Designing a helical minibinder against a Microbacterium acyl carrier protein

A lone phenylalanine is the only aromatic residue in the binding site on this target, an acyl carrier protein from an unclassified Microbacterium. The rest of the site is helical surface, rich in acidic and aliphatic side chains. Nothing here is measured in a lab: the structures are computed, and so is the verdict on each change.

Target sequence: MERKEFMSIDQQDFITRIRGFVADLRGVDESHLEVGLDSDLRNDLDVDSLSSVELALQLDEWYSVELEDADVFEAATVGDLHAVVQSAASTND

Starting binder: SESEEEALEKLKEYLEIIDAIEAIIKRIEEELEEEDEDEEELEELEERREELRERIGENFRLAKETLKILREMRERRRRRRRRQ

Folding the sequences together gives this model.
């Protein structure tokens, strides 16, 4: 199995990072937020357009990737966003 | 050459465009779910939705690049103040 072409991003670690980002955005403690792969970024987590752009930049830094902007916008859930980041990390050579 | 104020104004503009287009897309998606639309109108709505999504993607990219520029301008100013 060729490991150098594939980087796996743990879903639970990803969820934890998103929860922290949203908590900072709202000024609340993480324990007050329930975040899972099925959480809707816009409707459940109140991530607006500016926050979405900020999140995209943060993801680029956390995972050393350059995300495709159309894919980030079209990601409706945390799970969708995880898939976008995972794909970018797997092809980032 | 761009100033920090000009970059902030551009960022605001891109975000406003994104928000406005997203609202239009939501209305289109609601119309696509209605039973009384004919096939020709549905096809036109689908084409318009795809065009608007491309515009959102472009404005999102521009907003992200502008935010990077703003962060660099602020960091350069902090470094210059430390040297002086």
């Amino acid at each position: 199995m060729e490991r150098k072409e594939f980087m796996s991003i743990d879903q639970q670690d990803f969820i934890t990072r998103i929860r922290g980002f949203v908590a900072d955005l709202r000024g609340v403690d993480e324990s007050h937020l329930e975040v899972g792969l099925d959480s809707d970024l816009r409707n459940d987590l109140d991530v607006d357009s500016l926050s979405s752009v900020e999140l995209a930049l943060q993801l680029d830094e956390w995972y050393s990737v350059e995300l495709e902007d159309a894919d980030v916008f079209e990601a409706a859930t945390v799970g969708d966003l995880h898939a976008v980041v995972q794909s970018a990390a797997s092809t980032n050579d | 050459s761009e100033s920090e104020e000009e970059a902030l104004e551009k960022l605001k503009e891109y975000l406003e465009i994104i928000d406005a287009i997203e609202a239009i897309i939501k209305r289109i998606e609601e119309e696509l779910e209605e039973e009384d639309e004919d096939e020709e109108e549905l096809e036109e709505l689908e084409e318009r939705r795809e065009e608007l999504r491309e515009r959102i993607g472009e404005n999102f990219r521009l907003a992200k690049e502008t935010l990077k520029i703003l962060r660099e301008m602020r960091e350069r100013r902090r470094r210059r103040r430390r040297r002086q």

The 84-residue binder meets the target with two helices. Helix 1 lies by target R42, S49 and L50, while helix 2 runs past target V53, L57, D60, D69 and F73. Each round alters the working design, meaning the best binder so far, and every change is to a binder residue.

Round 1. F60->W + L67->I + K68->R + R71->A alters helix 2. Binder F60 sits against target S52, V53, A56, D69 and V72, L67 against target V53, E54 and L57, and both basic residues against target L57. The predicted effect on binding is a probable impairment. The tryptophan additionally reaches target F73, but the isoleucine loses target E54 and the alanine makes no lasting contact. Extra bulk or lost packing could be responsible, and the set is dropped.

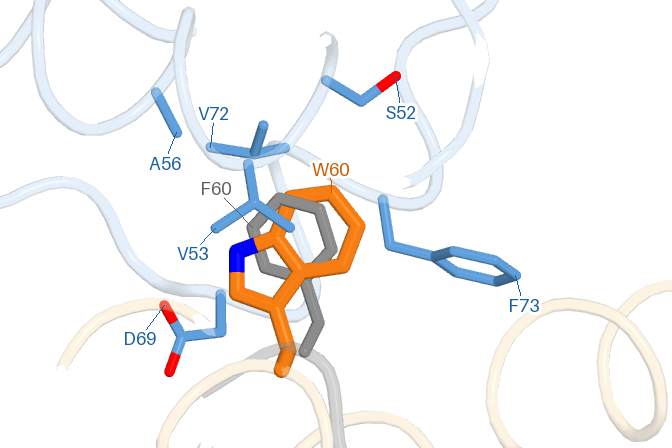
F60->W among target S52, V53, A56, D69, V72 and F73, with the old side chain gray, the new one orange and target residues blue. These views use one predicted model apiece and draw its polar contacts as dashes; the discussion ignores those that don't recur across predictions.

Round 2. L15->F + I18->A + R61->K + K64->M spans both helices. Binder L15 rests on target S49 and L50, I18 grazes target S49, and R61 leans on target D69. Binder K64 lies over target V53 and L57 and forms salt bridges with target D60 and D69. Seemingly, the variant's predicted affinity is far lower than the working design's. It cannot be placed reliably on the target. Methionine cannot form those salt bridges, which is one possible cause among several.

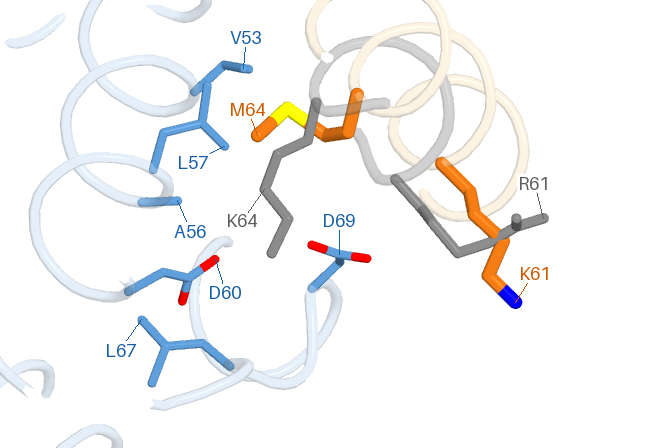
K64->M and R61->K near target V53, L57, D60 and D69, with the variant laid onto the earlier pose.

Round 3. F60->G removes the ring that lies against target S52, V53, A56, D69 and V72. The variant's modelled grip is tighter than before, and it becomes the working design. The glycine only brushes the target, but binder I18 now meets target F73, and binder R53 meets target A70 and pairs with target D71. Glycine usually costs helix stability, so the likely benefit is room: without the ring, the helices may settle better against the target.

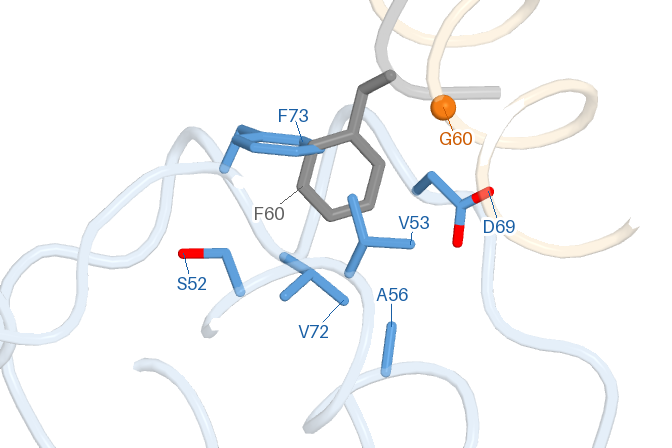
F60->G beside target S52, V53, A56, D69, V72 and F73.

Round 4. L67->Y enlarges a binder side chain that contacts target V53 and E54. The prediction is a probable impairment, so the leucine stays. The tyrosine adds target L50 and L57 and hydrogen-bonds to target E54. Meanwhile binder R53, A63 and K64 lose their packing against target A70, V53 and A56, respectively. In this background, the local gain may come at the cost of fit along the helix.

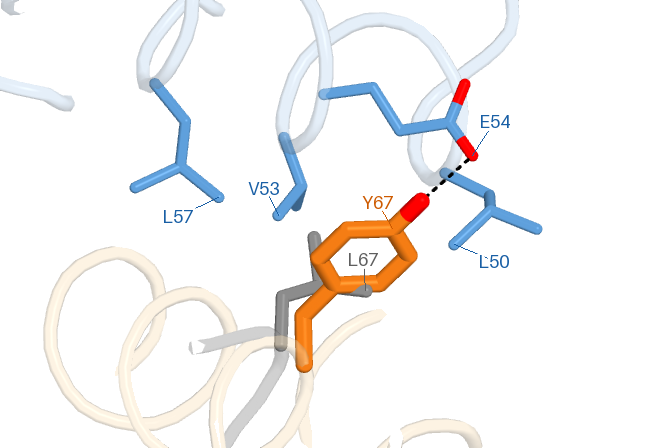
L67->Y with target L50, V53, E54 and L57.

Round 5. K64->I replaces the binder lysine that lies along target V53, A56, L57 and D69 and pairs with target D60 and D69. Computed affinity appears far lower than the working design's, and no dependable binding mode emerges. Lysine offers a hydrocarbon stem for the nonpolar residues and a positive tip for the aspartates. Isoleucine is short, branched and uncharged, so it probably leaves those acids without a partner.

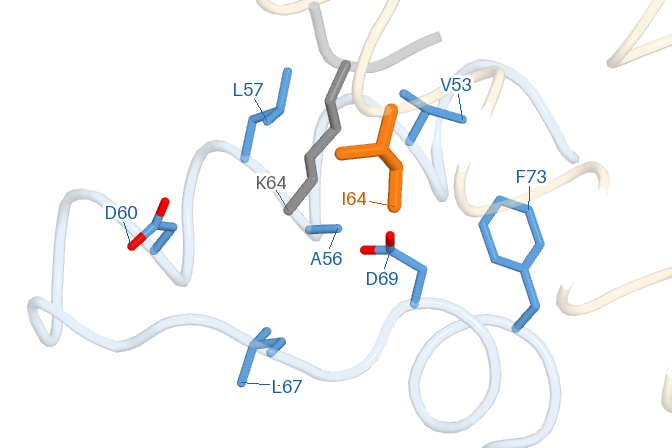
K64->I among target V53, A56, L57, D60, D69 and F73.

Round 6. L15->F + E22->D + R61->L + K64->I touches the same lysine, along with binder L15 on target S49 and L50, E22 in a salt bridge with target R42, and R61 in a backbone hydrogen bond with target D69. The predicted grip is far looser, with no trustworthy placement. K64->I does this much alone, so the round says little about its companions.

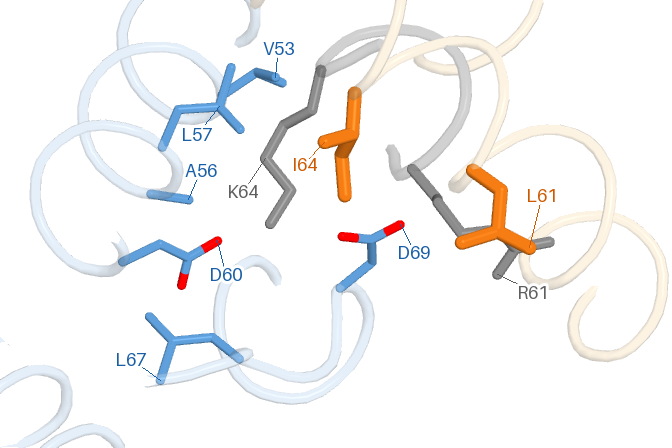
K64->I and R61->L near target V53, L57, D60 and D69.

Round 7. R61->K swaps one basic residue for another where the binder makes a backbone hydrogen bond with target D69. The predicted effect is a probable wash, and the arginine stays. The lysine keeps that bond, suggesting that it does not need arginine's guanidinium group.

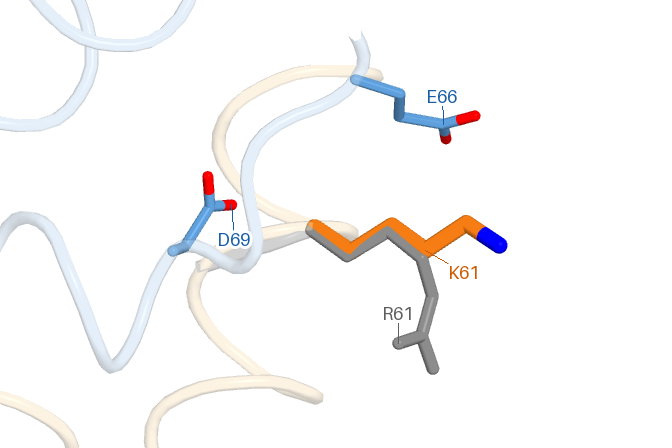
R61->K beside target E66 and D69.

Round 8. L11->D puts an acid in place of a helix 1 leucine that only skims target L50. Predicted affinity seems far lower than the working design's, and the complex is left uncertain. So faint a contact does not explain the drop. The leucine may help hold the binder's helices together, or a negative charge may be unwelcome near this acidic target.

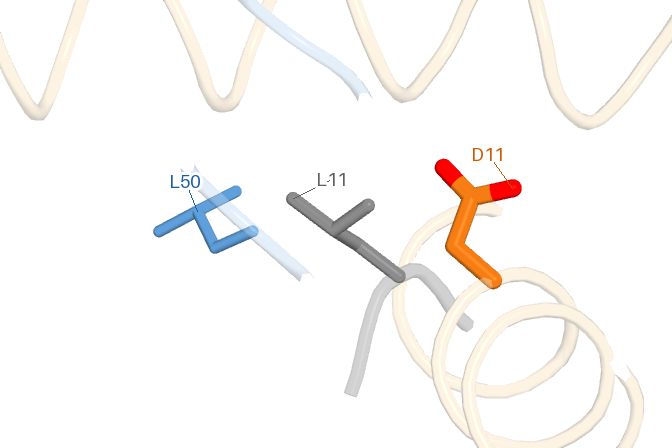
L11->D near target L50, with the variant laid onto the earlier pose.

Round 9. I18->L + E65->K + L67->A + R71->L changes binder I18 on target F73, L67 on target V53 and E54, R71 on target L57, and E65, which has no regular partner. The modelled grip is far looser, and the binder finds no convincing position. Trimming L67 to alanine plausibly uncovers target V53, but no one change can be blamed.

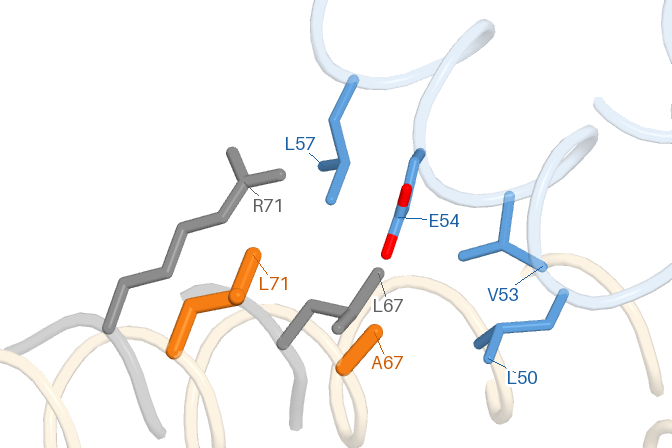
L67->A and R71->L with target L50, V53, E54 and L57.

Round 10. R53->M + I56->L alters a neighboring pair on helix 2. Binder R53 lies against target A70 and E74 and forms salt bridges with target D71 and E74, while I56 covers target A70 and F73. The prediction is a probable wash, and the pair is not adopted. Both new residues keep the packing, though the salt bridges go. Nonpolar contact may matter more than charge at this spot.

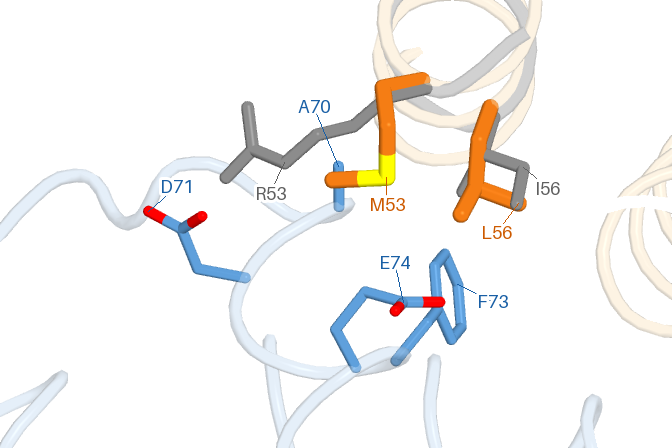
R53->M and I56->L against target A70, D71, F73 and E74.

Round 11. E22->N + E29->K removes two acids from helix 1. Binder E22 pairs with target R42, and E29 has no persistent contact. Seemingly, predicted affinity is higher than the working design's, and both changes carry forward. The asparagine rests against target R42 and hydrogen-bonds to the backbone of target F73, while the lysine pairs with target D80. Binder Y14 gains target V53 and F73, although binder D19 loses its bond to target S49. Less negative charge should suit an acidic target, but the two changes' contributions cannot be separated.

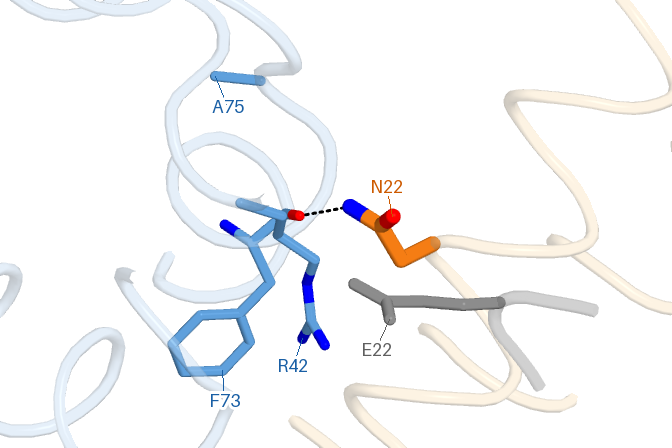
E22->N with target R42, F73 and A75, with the old binder laid onto the new pose.

Round 12. R53->D + K64->G + L67->W + R74->H runs along helix 2. Binder R53 pairs with target D71 and E74, and K64 with target D69 while lying on target L57. Binder L67 covers target L50, V53 and E54, and R74 grazes target E54. The computed grip is far looser, with no reliable arrangement of the complex. Losing the lysine and setting an aspartate among target acids are both plausible causes.

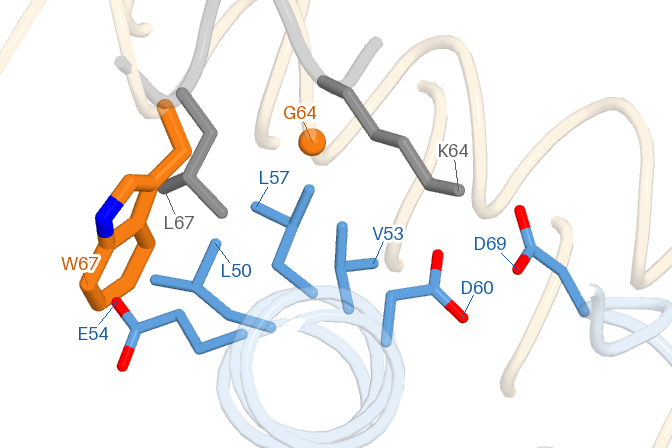
L67->W and K64->G near target L50, V53, E54, L57, D60 and D69, with the variant laid onto the earlier pose.

Round 13. R53->M + I56->L + L67->Y + I69->K combines changes from rounds 4 and 10 with one at binder I69, which has no steady partner. Binder R53 contacts target A70, D71 and E74, I56 contacts target D69, A70 and F73, and L67 contacts target L50, V53 and E54. The prediction is a probable improvement, and all four carry forward. The methionine and leucine cover target A70 and E74, with the leucine also on target F73. The tyrosine reaches target L57 and hydrogen-bonds to target E54, while the new lysine stays clear of the target. Binder K29 gains a salt bridge with target E74, and binder K64 gains packing on target A56, the contact it lost in round 4. The tyrosine's value may therefore depend on its surroundings, though no change is isolated here.

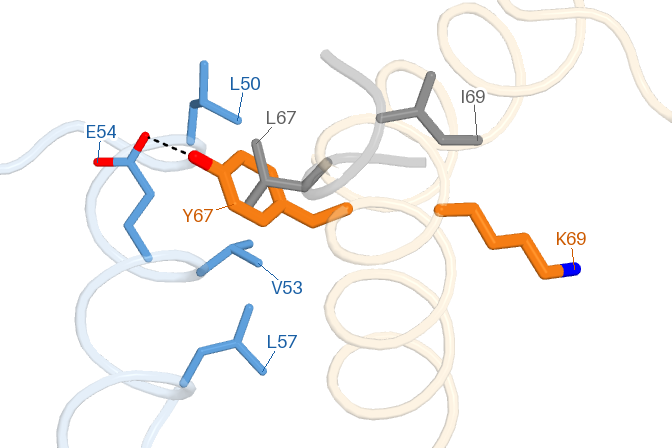
L67->Y and I69->K, shown with target L50, V53, E54 and L57.

Round 14. L56->I + A63->E changes the binder leucine on target A70, F73 and E74 and an alanine just touching target V53. Predicted affinity appears far lower than the working design's, and the binding mode becomes uncertain. Earlier working designs tolerate isoleucine at 56, so suspicion leans toward the glutamate, a larger, charged group facing a nonpolar valine.

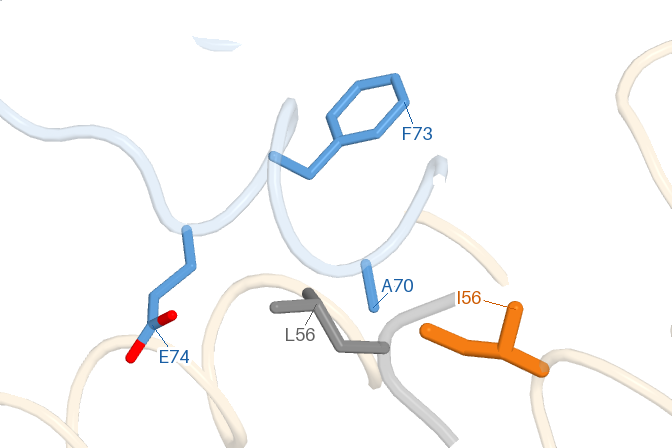
L56->I with target A70, F73 and E74, with the variant laid onto the earlier pose.

Round 15. G57->H + R61->K alters binder residues in light contact, G57 with target D69 and A70 and R61 with target D69. The modelled grip is far looser. The histidine only skims target E68, D69 and A70, the lysine makes a backbone hydrogen bond with target D69, and binder K64 loses touch with target F73. Since R61->K is neutral in round 7, crowding by the histidine is the likelier cause, though these contacts hardly account for the size of the drop.

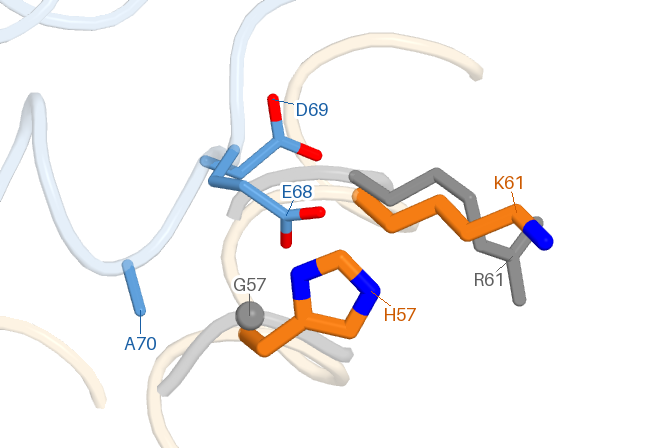
G57->H and R61->K beside target E68, D69 and A70.

Round 16. L11->Q places a neutral polar residue where the binder leucine grazes target L50. The prediction is a probable impairment, and a large one, with no credible placement on the target. Glutamine fares as poorly as aspartate, so charge alone is an unlikely explanation. The position seems to need leucine's nonpolar character.

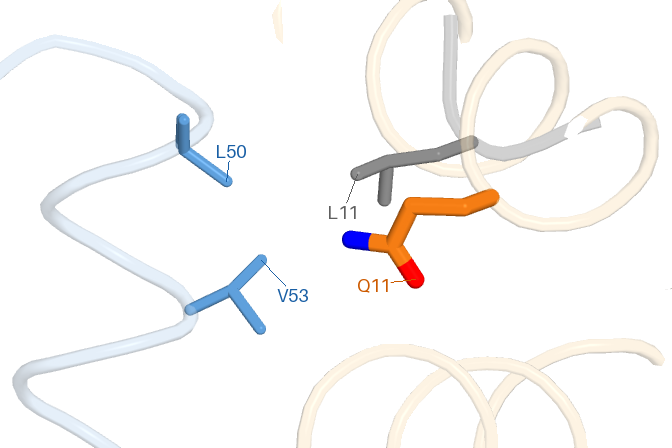
L11->Q near target L50 and V53.

Round 17. L11->H + L56->F puts rings in place of two binder leucines, the first at the edge of target L50 and the second against target A70, F73 and E74. Seemingly, computed affinity is far lower than the working design's, and no position is well supported. Another polar residue at 11 could be enough to explain this, so phenylalanine at 56 cannot be judged separately.

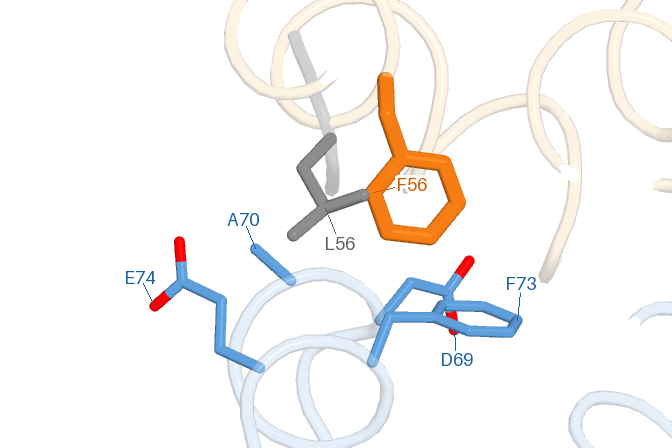
L56->F among target D69, A70, F73 and E74.

Round 18. I25->M + R71->H changes two peripheral binder residues, which brush target E74 and E61, respectively. The predicted grip is far looser, and the model cannot settle on a complex. The old contacts are too slight to explain this. Altered packing within the binder and the loss of a positive charge are both possibilities.

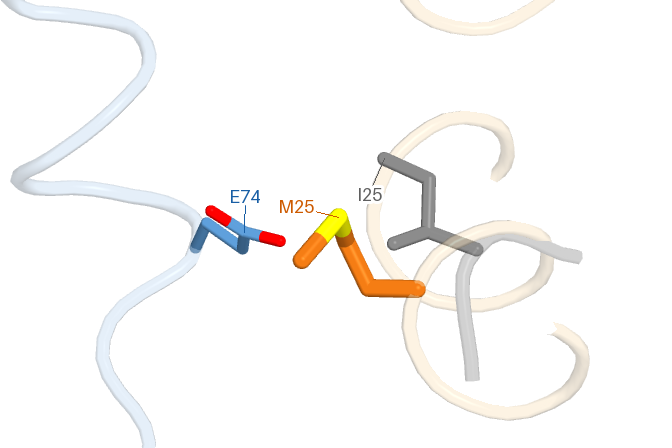
I25->M near target E74, with the variant laid onto the earlier pose.

The best design is the one from round 13, carrying E22->N + E29->K + R53->M + I56->L + F60->G + L67->Y + I69->K. Its interface is confidently modelled, and it is predicted to bind far better than the starting binder.

Final binder: SESEEEALEKLKEYLEIIDAINAIIKRIKEELEEEDEDEEELEELEERREELMERLGENGRLAKETYKKLREMRERRRRRRRRQ

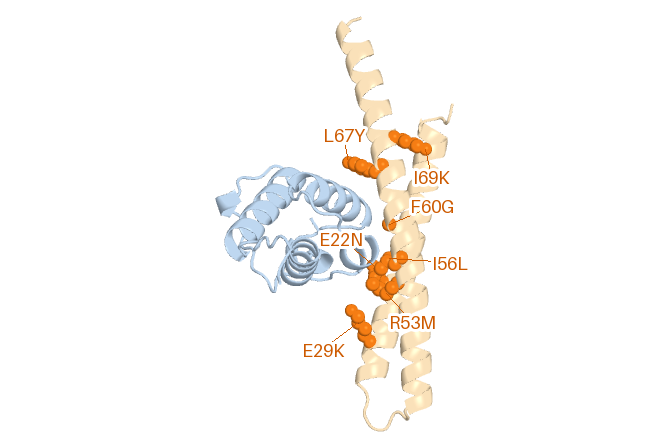
The whole final complex, with the target pale blue, the binder pale orange and side chains that differ from the start as orange spheres.

The predictions favor a binder that covers the target's nonpolar patches closely and offers positive charge to the acids around them. The clearest case is lysine at binder position 64, with its stem against target A56, L57 and F73 and its tip paired with target D60 and D69. Around target A70, F73 and E74, the favored design uses medium nonpolar side chains: binder I18, M53 and L56. Binder L15 covers target S49 and L50, and K68 lies on target L57. Tyrosine at binder 67 spans target L50, V53 and L57 and bonds to target E54, but it is favored only in combination with other changes. Polar contacts complete the interface, with binder D19 paired to target R42, N22 bonded to the backbone of target F73, and K29 paired to target E74.

The predictions also favor leaving room, with glycine over phenylalanine at binder 60 and, less certainly, small residues at 57 and 63. They argue against replacing the lysine at 64, putting a polar residue in place of the leucine at 11, or adding bulk simply because it reaches more of the target.